A binder for this site must cover exposed hydrophobic side chains while also satisfying the polar backbone beside them and accommodating nearby positive charges. The site belongs to a polymerase nucleotidyl transferase domain-containing protein from Bacillaceae, and the binder is a three-helix miniprotein of 79 residues.

Target sequence: MKVLEKQIKESKKFLQEEYGIKKIGIFGSYARNEQQDSSDVDILIESEKALGLEFLSIKYYLEDKLGMKVDLATETMLKPQLREQILKEIVYLWDDTE

Starting binder sequence: SLEEYEEYLDYMMKLDESILSIEFLYENRAVARKVLANAESRLASGEVTDKKTRKRLRRIRRKARKLLKKINRLIRERQ

Predicted starting complex, target first:
Amino acid sequence: MKVLEKQIKESKKFLQEEYGIKKIGIFGSYARNEQQDSSDVDILIESEKALGLEFLSIKYYLEDKLGMKVDLATETMLKPQLREQILKEIVYLWDDTE
Amino acid sequence: SLEEYEEYLDYMMKLDESILSIEFLYENRAVARKVLANAESRLASGEVTDKKTRKRLRRIRRKARKLLKKINRLIRERQ
Repeated sequence: MKVLEKQIKESKKFLQEEYGIKKIGIFGSYARNEQQDSSDVDILIESEKALGLEFLSIKYYLEDKLGMKVDLATETMLKPQLREQILKEIVYLWDDTE
Repeated sequence: SLEEYEEYLDYMMKLDESILSIEFLYENRAVARKVLANAESRLASGEVTDKKTRKRLRRIRRKARKLLKKINRLIRERQ
């Protein structure tokens, strides 16, 4: 968990400048400390703009940076009820949306 | 690039339908429509003559049409 957080925080400047990412957080099994060795990392992002094709580029960037499979989502991607559930457990690494 | 278009289309087809919001569906319908329009325009123009590139464009056209059918179905189910 701490190594994962450090690696994502190190990417802050790049993600903000290249993709306009305003906030990023970890949810799911890693946020609950219930992960298995084969678990994907569930990551939530919010961008200044609609990502389109760049969504997949961000997923691959994070997978390369972390050396792990990443299950990437945005708040608007998810149905509202699921969004609410995820936001209750999420651990934000940075949030510059203000 | 055409490779990025094809990867996008493949990824979108694999996403778990049960989690996707209506907002996401509308956003990606617009993206898929642009990808389809690009492939159709380039195939029709005669400017792309390379056989491998034309084959990739036809594959992108087919995949974009398939994704649009899926997105439109999902939008209807939410209505």

In the binder's first helix, Y5 and Y8 rest against target L53, and Y11 lies across target F55, L56 and K59. In the following loop, S18, I19 and S21 hydrogen-bond to the target's T76–K79 segment, while binder L15, L20 and second-helix F24 gather around target M77.

All structures and binding effects are computed in silico rather than measured. Each step mutates the current lead, initially the starting binder, and mutations always refer to binder positions.

## Step 1: I19M/L20H/F24N

Given I19M/L20H/F24N, the model expects greatly diminished binding. In the lead, I19 contacts target L78 and L82, and L20 and F24 meet target M77. The variant cannot be placed reliably. More polar side chains plausibly suit the methionine poorly, although the three effects cannot be separated.

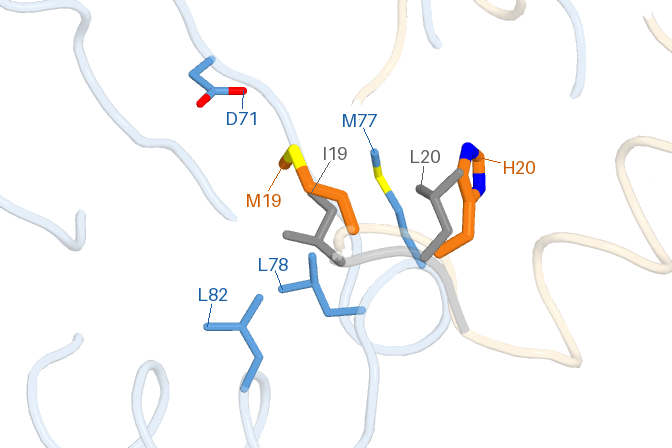
I19M and L20H overlaid on the lead's pose near target M77, L78 and L82, with old side chains gray, new ones orange and target residues blue. In every panel, a dashed line is a polar contact in that particular model; the text counts only contacts that most of the models share.

## Step 2: Y5L/S18Q/I19W

Y5L/S18Q/I19W yields a binder predicted to grip the target less firmly than the current lead. The mutations replace a ring lying against target L53 and enlarge two loop residues whose backbones bond to target K79. The added bulk may disturb the loop, but no dependable binding geometry emerges to confirm this.

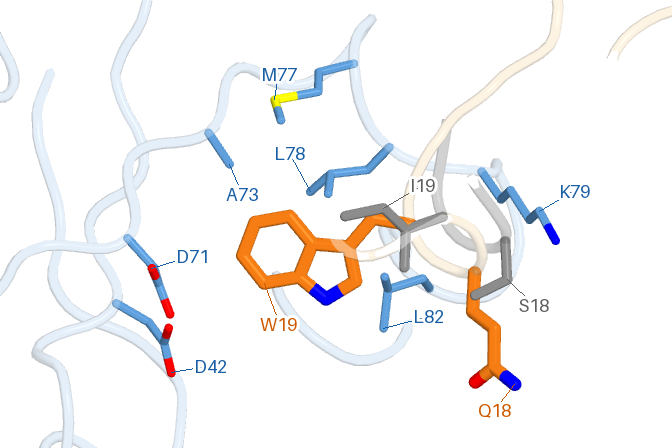
I19W and S18Q, with target residues including M77, L78, K79 and L82.

## Step 3: I19M/F24M

For I19M/F24M versus the current lead, the predicted advantage lies heavily with the lead. The side chains facing target L78, L82 and M77 remain nonpolar, yet the variant finds no convincing placement. Hydrophobicity alone seems insufficient, perhaps because flexible methionine lacks the defined shape of a branched or aromatic residue.

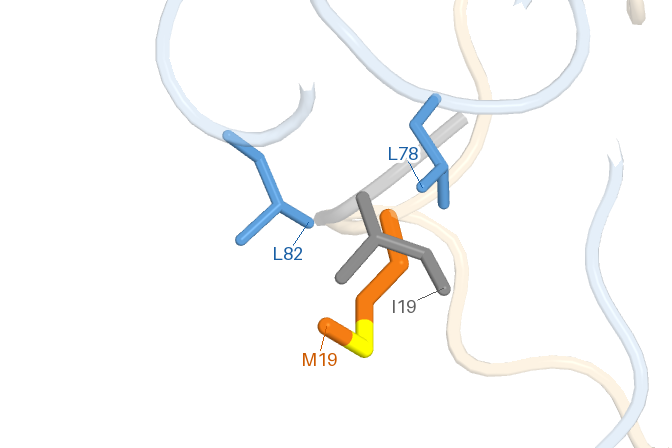
I19M superimposed on the lead's pose beside target L78 and L82.

## Step 4: M13G/N72R/R78Q

The M13G/N72R/R78Q mutant is expected to bind about as well as the current lead and is not adopted. Binder positions 13 and 72 make no persistent contact before or after. R78Q removes a positive charge near target K79 and leaves a glancing contact, suggesting that this repulsion costs little.

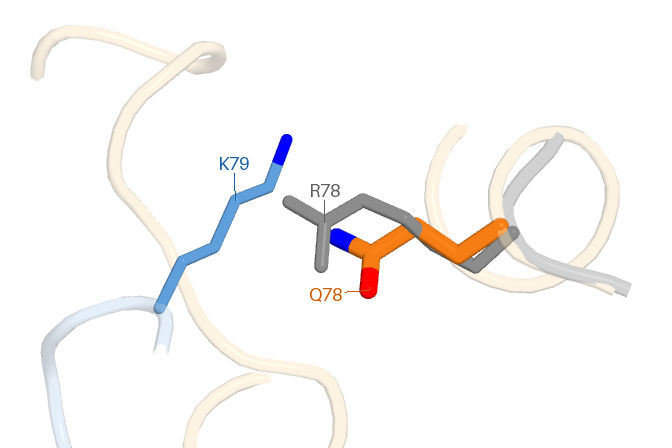
R78Q beside target K79.

## Step 5: Y11Q/S21A

With Y11Q/S21A, the model expects much weaker binding. Glutamine removes the ring covering target F55, L56 and K59. Alanine removes the hydroxyl of S21, which bonds to the backbone of target T76 and M77. Either loss could explain why the variant has no well-defined bound position.

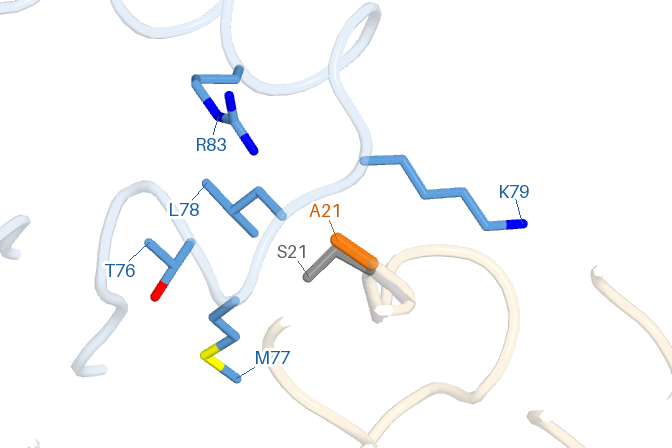
S21A with target T76, M77, L78, K79 and R83.

## Step 6: L20Y/S21W/E23D

L20Y/S21W/E23D gives a far looser predicted grip than the current lead. Before mutation, L20 contacts target M77 and E23 only grazes target T76 and R83. The variant's placement is uncertain, but tryptophan is probably hard to fit where the small S21 approaches the target backbone.

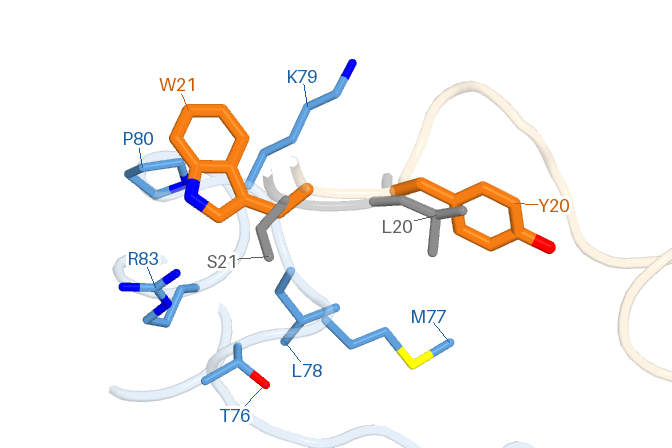
S21W and L20Y along target T76–P80 and R83.

## Step 7: F24Y/N28Q

Between F24Y/N28Q and the current lead, the computed advantage goes to the variant, which becomes the lead. Y24 preserves the aromatic contact with target M77 and adds a hydroxyl. The longer Q28 just reaches target L51, whereas N28 has no stable partner. Either mutation may improve the fit of the second helix.

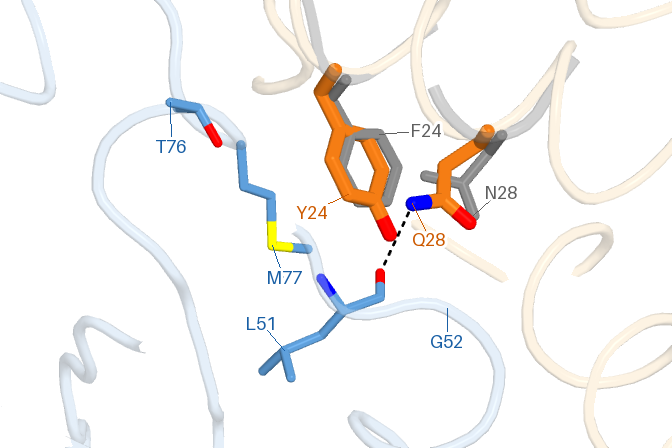
F24Y and N28Q with target L51, G52, T76 and M77.

## Step 8: S18D/A32V/R78K

The S18D/A32V/R78K mutant is predicted to bind more avidly than the current lead, and all three mutations are carried forward. D18 retains the backbone hydrogen bond to target K79, K78 keeps a positive charge near that lysine, and position 32 stays out of contact. Elsewhere, binder E27 settles against target A50, while L15 and L20 lose their packing against target M77. Attraction between aspartate and the target lysine is a possible explanation, though it is not isolated here.

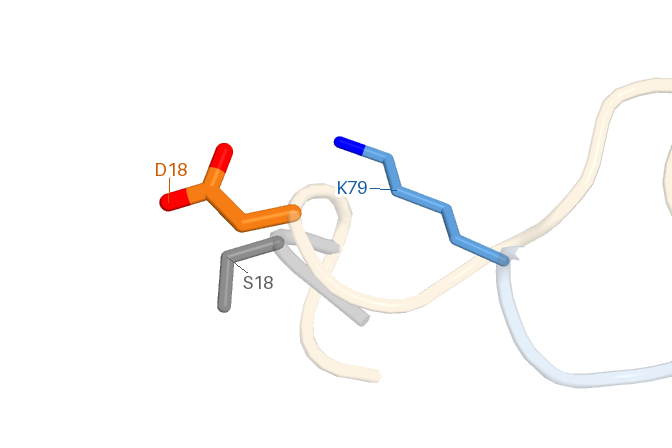
S18D next to target K79.

## Step 9: E4I/Y24I

Given E4I/Y24I, modelled binding falls sharply. E4 only brushes target L53 in the lead, whereas Y24 sits against target M77. Exchanging that ring for a shorter, branched side chain is therefore the likelier cause, although the variant gives no trustworthy complex to inspect.

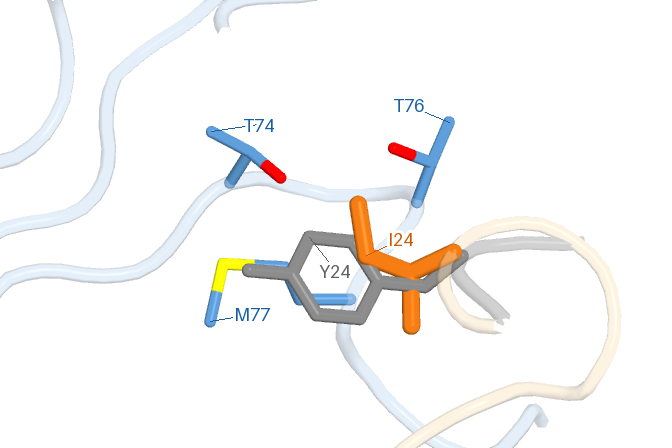
Y24I with target T74, T76 and M77.

## Step 10: K34R/A64S

K34R/A64S yields a binder expected to hold the target about as firmly as the current lead, which is retained. Neither position, in the second and third helices respectively, engages the target consistently in either design. The tie fits conservative changes away from the interface.

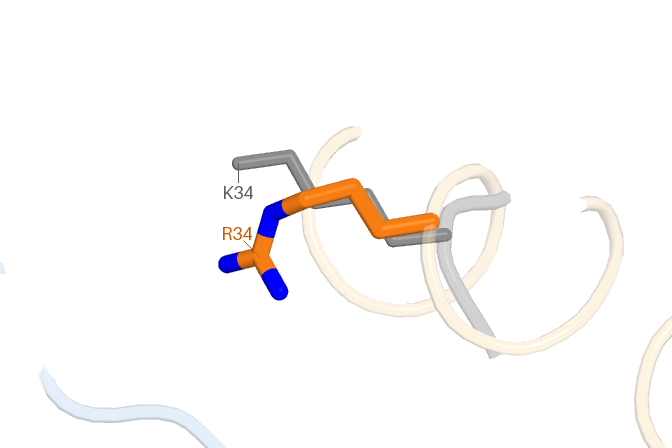
K34R, with no target residue near enough to be drawn.

## Step 11: E4A/Y5A/A30P

For E4A/Y5A/A30P against the current lead, the prediction favors the variant, which takes over as lead. Position 4 still skims target L53, and Y5A reduces close packing with that leucine to a marginal touch. Position 30 remains off the interface, but nearby binder E27 gains a hydrogen bond to target T76. Proline might adjust the second helix, though the mutated residues' own contacts do not explain the gain.

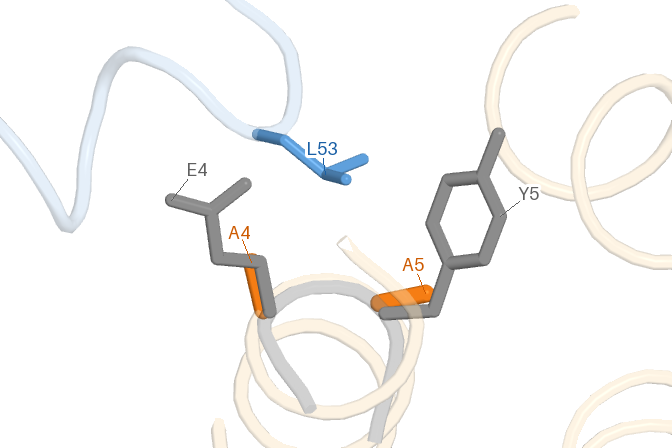
Y5A and E4A near target L53.

## Step 12: Y24M/E27W/K78Y

The Y24M/E27W/K78Y mutant is expected to bind far less avidly than the current lead. In that lead, Y24 contacts both target T76 and M77, and E27 spans target A50 and T76. The variant has no reliable placement. Losing the tyrosine and the hydrogen-bonding glutamate probably outweighs any relief from removing the charge near target K79.

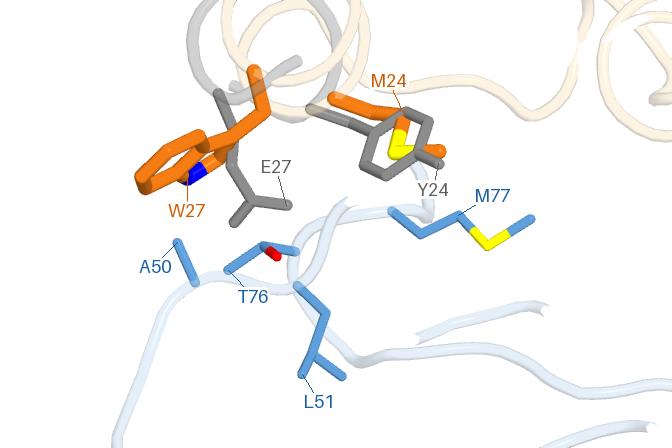
E27W and Y24M with target A50, L51, T76 and M77.

## Step 13: Y11V/Y24T

Given Y11V/Y24T, the model expects severely reduced binding. Small, branched residues replace the rings covering target F55 and L56 on one side and target T76 and M77 on the other. No clear bound arrangement remains, plausibly because valine and threonine have less reach and are also poor helix formers.

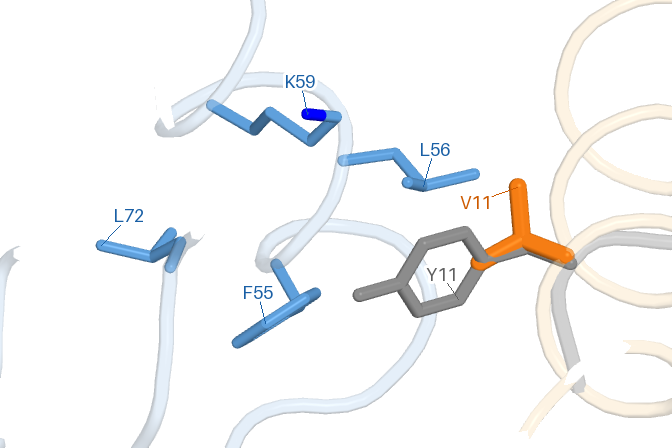
Y11V laid onto the lead's pose near target F55, L56, K59 and L72.

## Step 14: Y24F/V31A/K70R

Y24F/V31A/K70R produces a much weaker computed grip than the current lead. F24 keeps the contact with target M77 but loses target T76. V31 fits against target G52, where the absence of a side chain permits close approach, and A31 scarcely reaches it. Position 70 stays uninvolved. Both losses may contribute, and renewed packing of binder I19 against target L78 does not compensate.

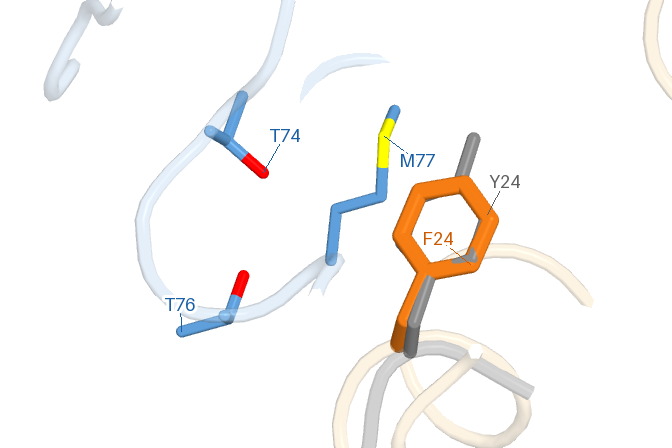
Y24F with target T74, T76 and M77.

## Step 15: I19M/Y24T/V35K

Comparing I19M/Y24T/V35K with the current lead gives the lead a large predicted advantage. The mutations alter the side chain against target L82, remove the ring over target T76 and M77, and put a charge at the fringe of target L53. The variant's position is unresolved, as in every earlier variant lacking an aromatic residue 24.

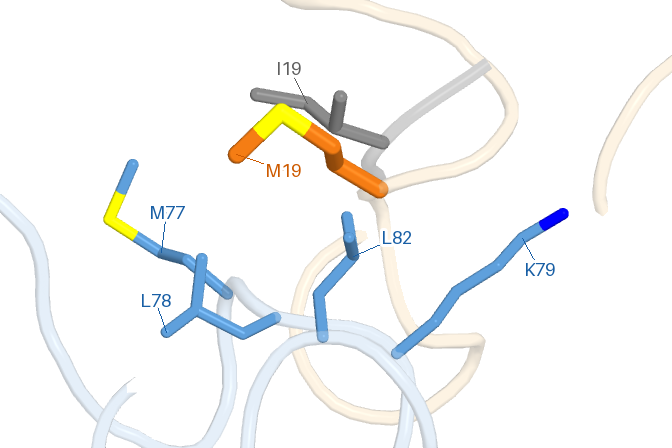
I19M with target M77, L78, K79 and L82.

## Step 16: L20S/S21E

The L20S/S21E mutant is predicted to bind much less avidly than the current lead. S20 gives up slight contacts with target M77 and K79. E21 lies against target L78 and K79, abandoning serine's hydrogen bonds to the backbone of target T76 and M77. Binder I19 also loses its backbone bond to target K79 and its contact with target L82, suggesting that the loop as a whole is displaced.

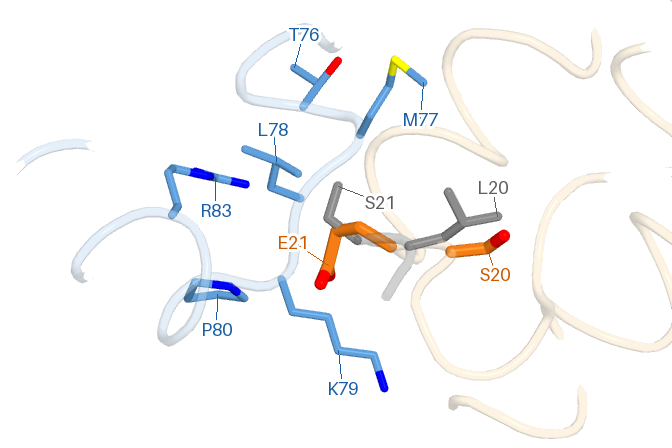
S21E and L20S along target T76–P80 and R83.

## Step 17: D18S/Y24F/V35I

With D18S/Y24F/V35I, the model expects diminished binding. S18 keeps the backbone bond to target K79 but lacks the complementary charge, and position 35 remains peripheral to target L53. F24 again contacts target M77 without T76. This repetition suggests a role for the tyrosine hydroxyl, although the lost charge may also matter.

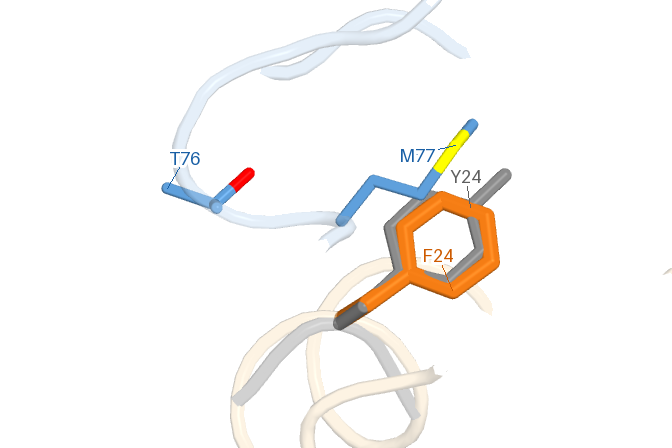
Y24F beside target T76 and M77.

## Step 18: I19W/L20E

I19W/L20E yields a binder modelled to grip far less firmly than the current lead. W19 preserves the backbone bond to target K79 and contacts target L78 as well as L82. E20, like leucine, only grazes target M77 and K79. These contacts do not account for the decline, which might reflect loop strain or a charge placed near methionine.

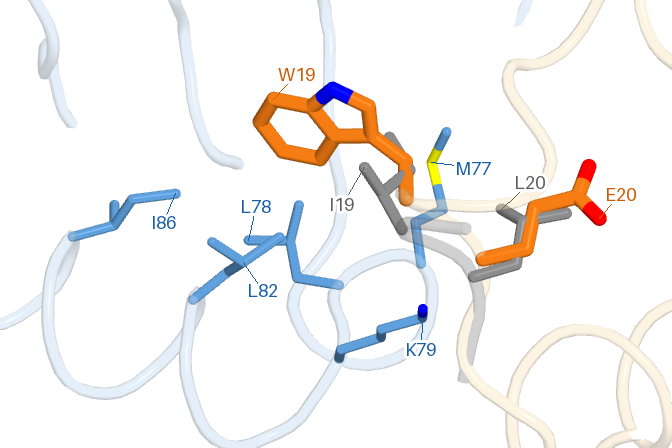
I19W and L20E with target M77, L78, K79, L82 and I86.

## The resulting design

The best design is the lead from step 11, which carries E4A/Y5A/S18D/F24Y/N28Q/A30P/A32V/R78K. Its interface is confidently modelled, and its predicted binding is far better than that of the starting binder.

Final binder sequence: SLEAAEEYLDYMMKLDEDILSIEYLYEQRPVVRKVLANAESRLASGEVTDKKTRKRLRRIRRKARKLLKKINRLIREKQ

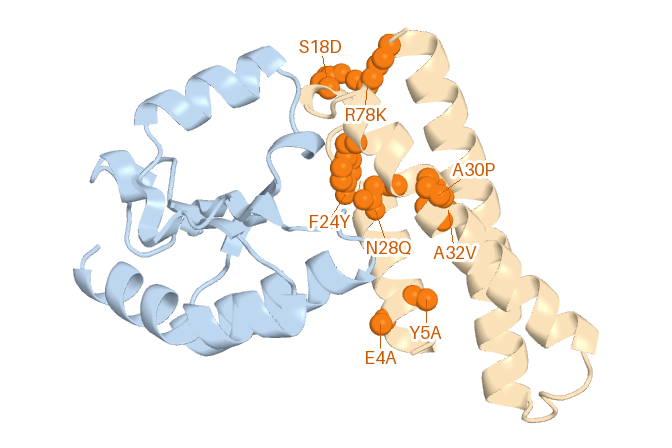
The final complex, with the target pale blue, the binder pale orange and side chains that differ from the start as orange spheres.

The predictions favor a binder loop that pairs with the target's T76–K79 segment. This calls for a small hydrogen-bonding serine at position 21, isoleucine at 19 against target L82, and possibly an acidic residue at 18. In the second helix, they favor tyrosine at 24 over target T76 and M77, glutamate at 27 bonding to target T76, glutamine at 28 bonding to the backbone of target L51, and valine at 31 against target G52. In the first helix, the rings of Y8 and Y11 cover target G52, L53, F55 and L56, whereas a ring at 5 appears dispensable.

Because the mutations come in groups, these individual preferences remain inferences. The predictions argue against replacing Y24, even with phenylalanine, against shrinking Y11 or V31, against methionine or tryptophan at 19, and against any residue at 21 that gives up serine's small size or hydroxyl.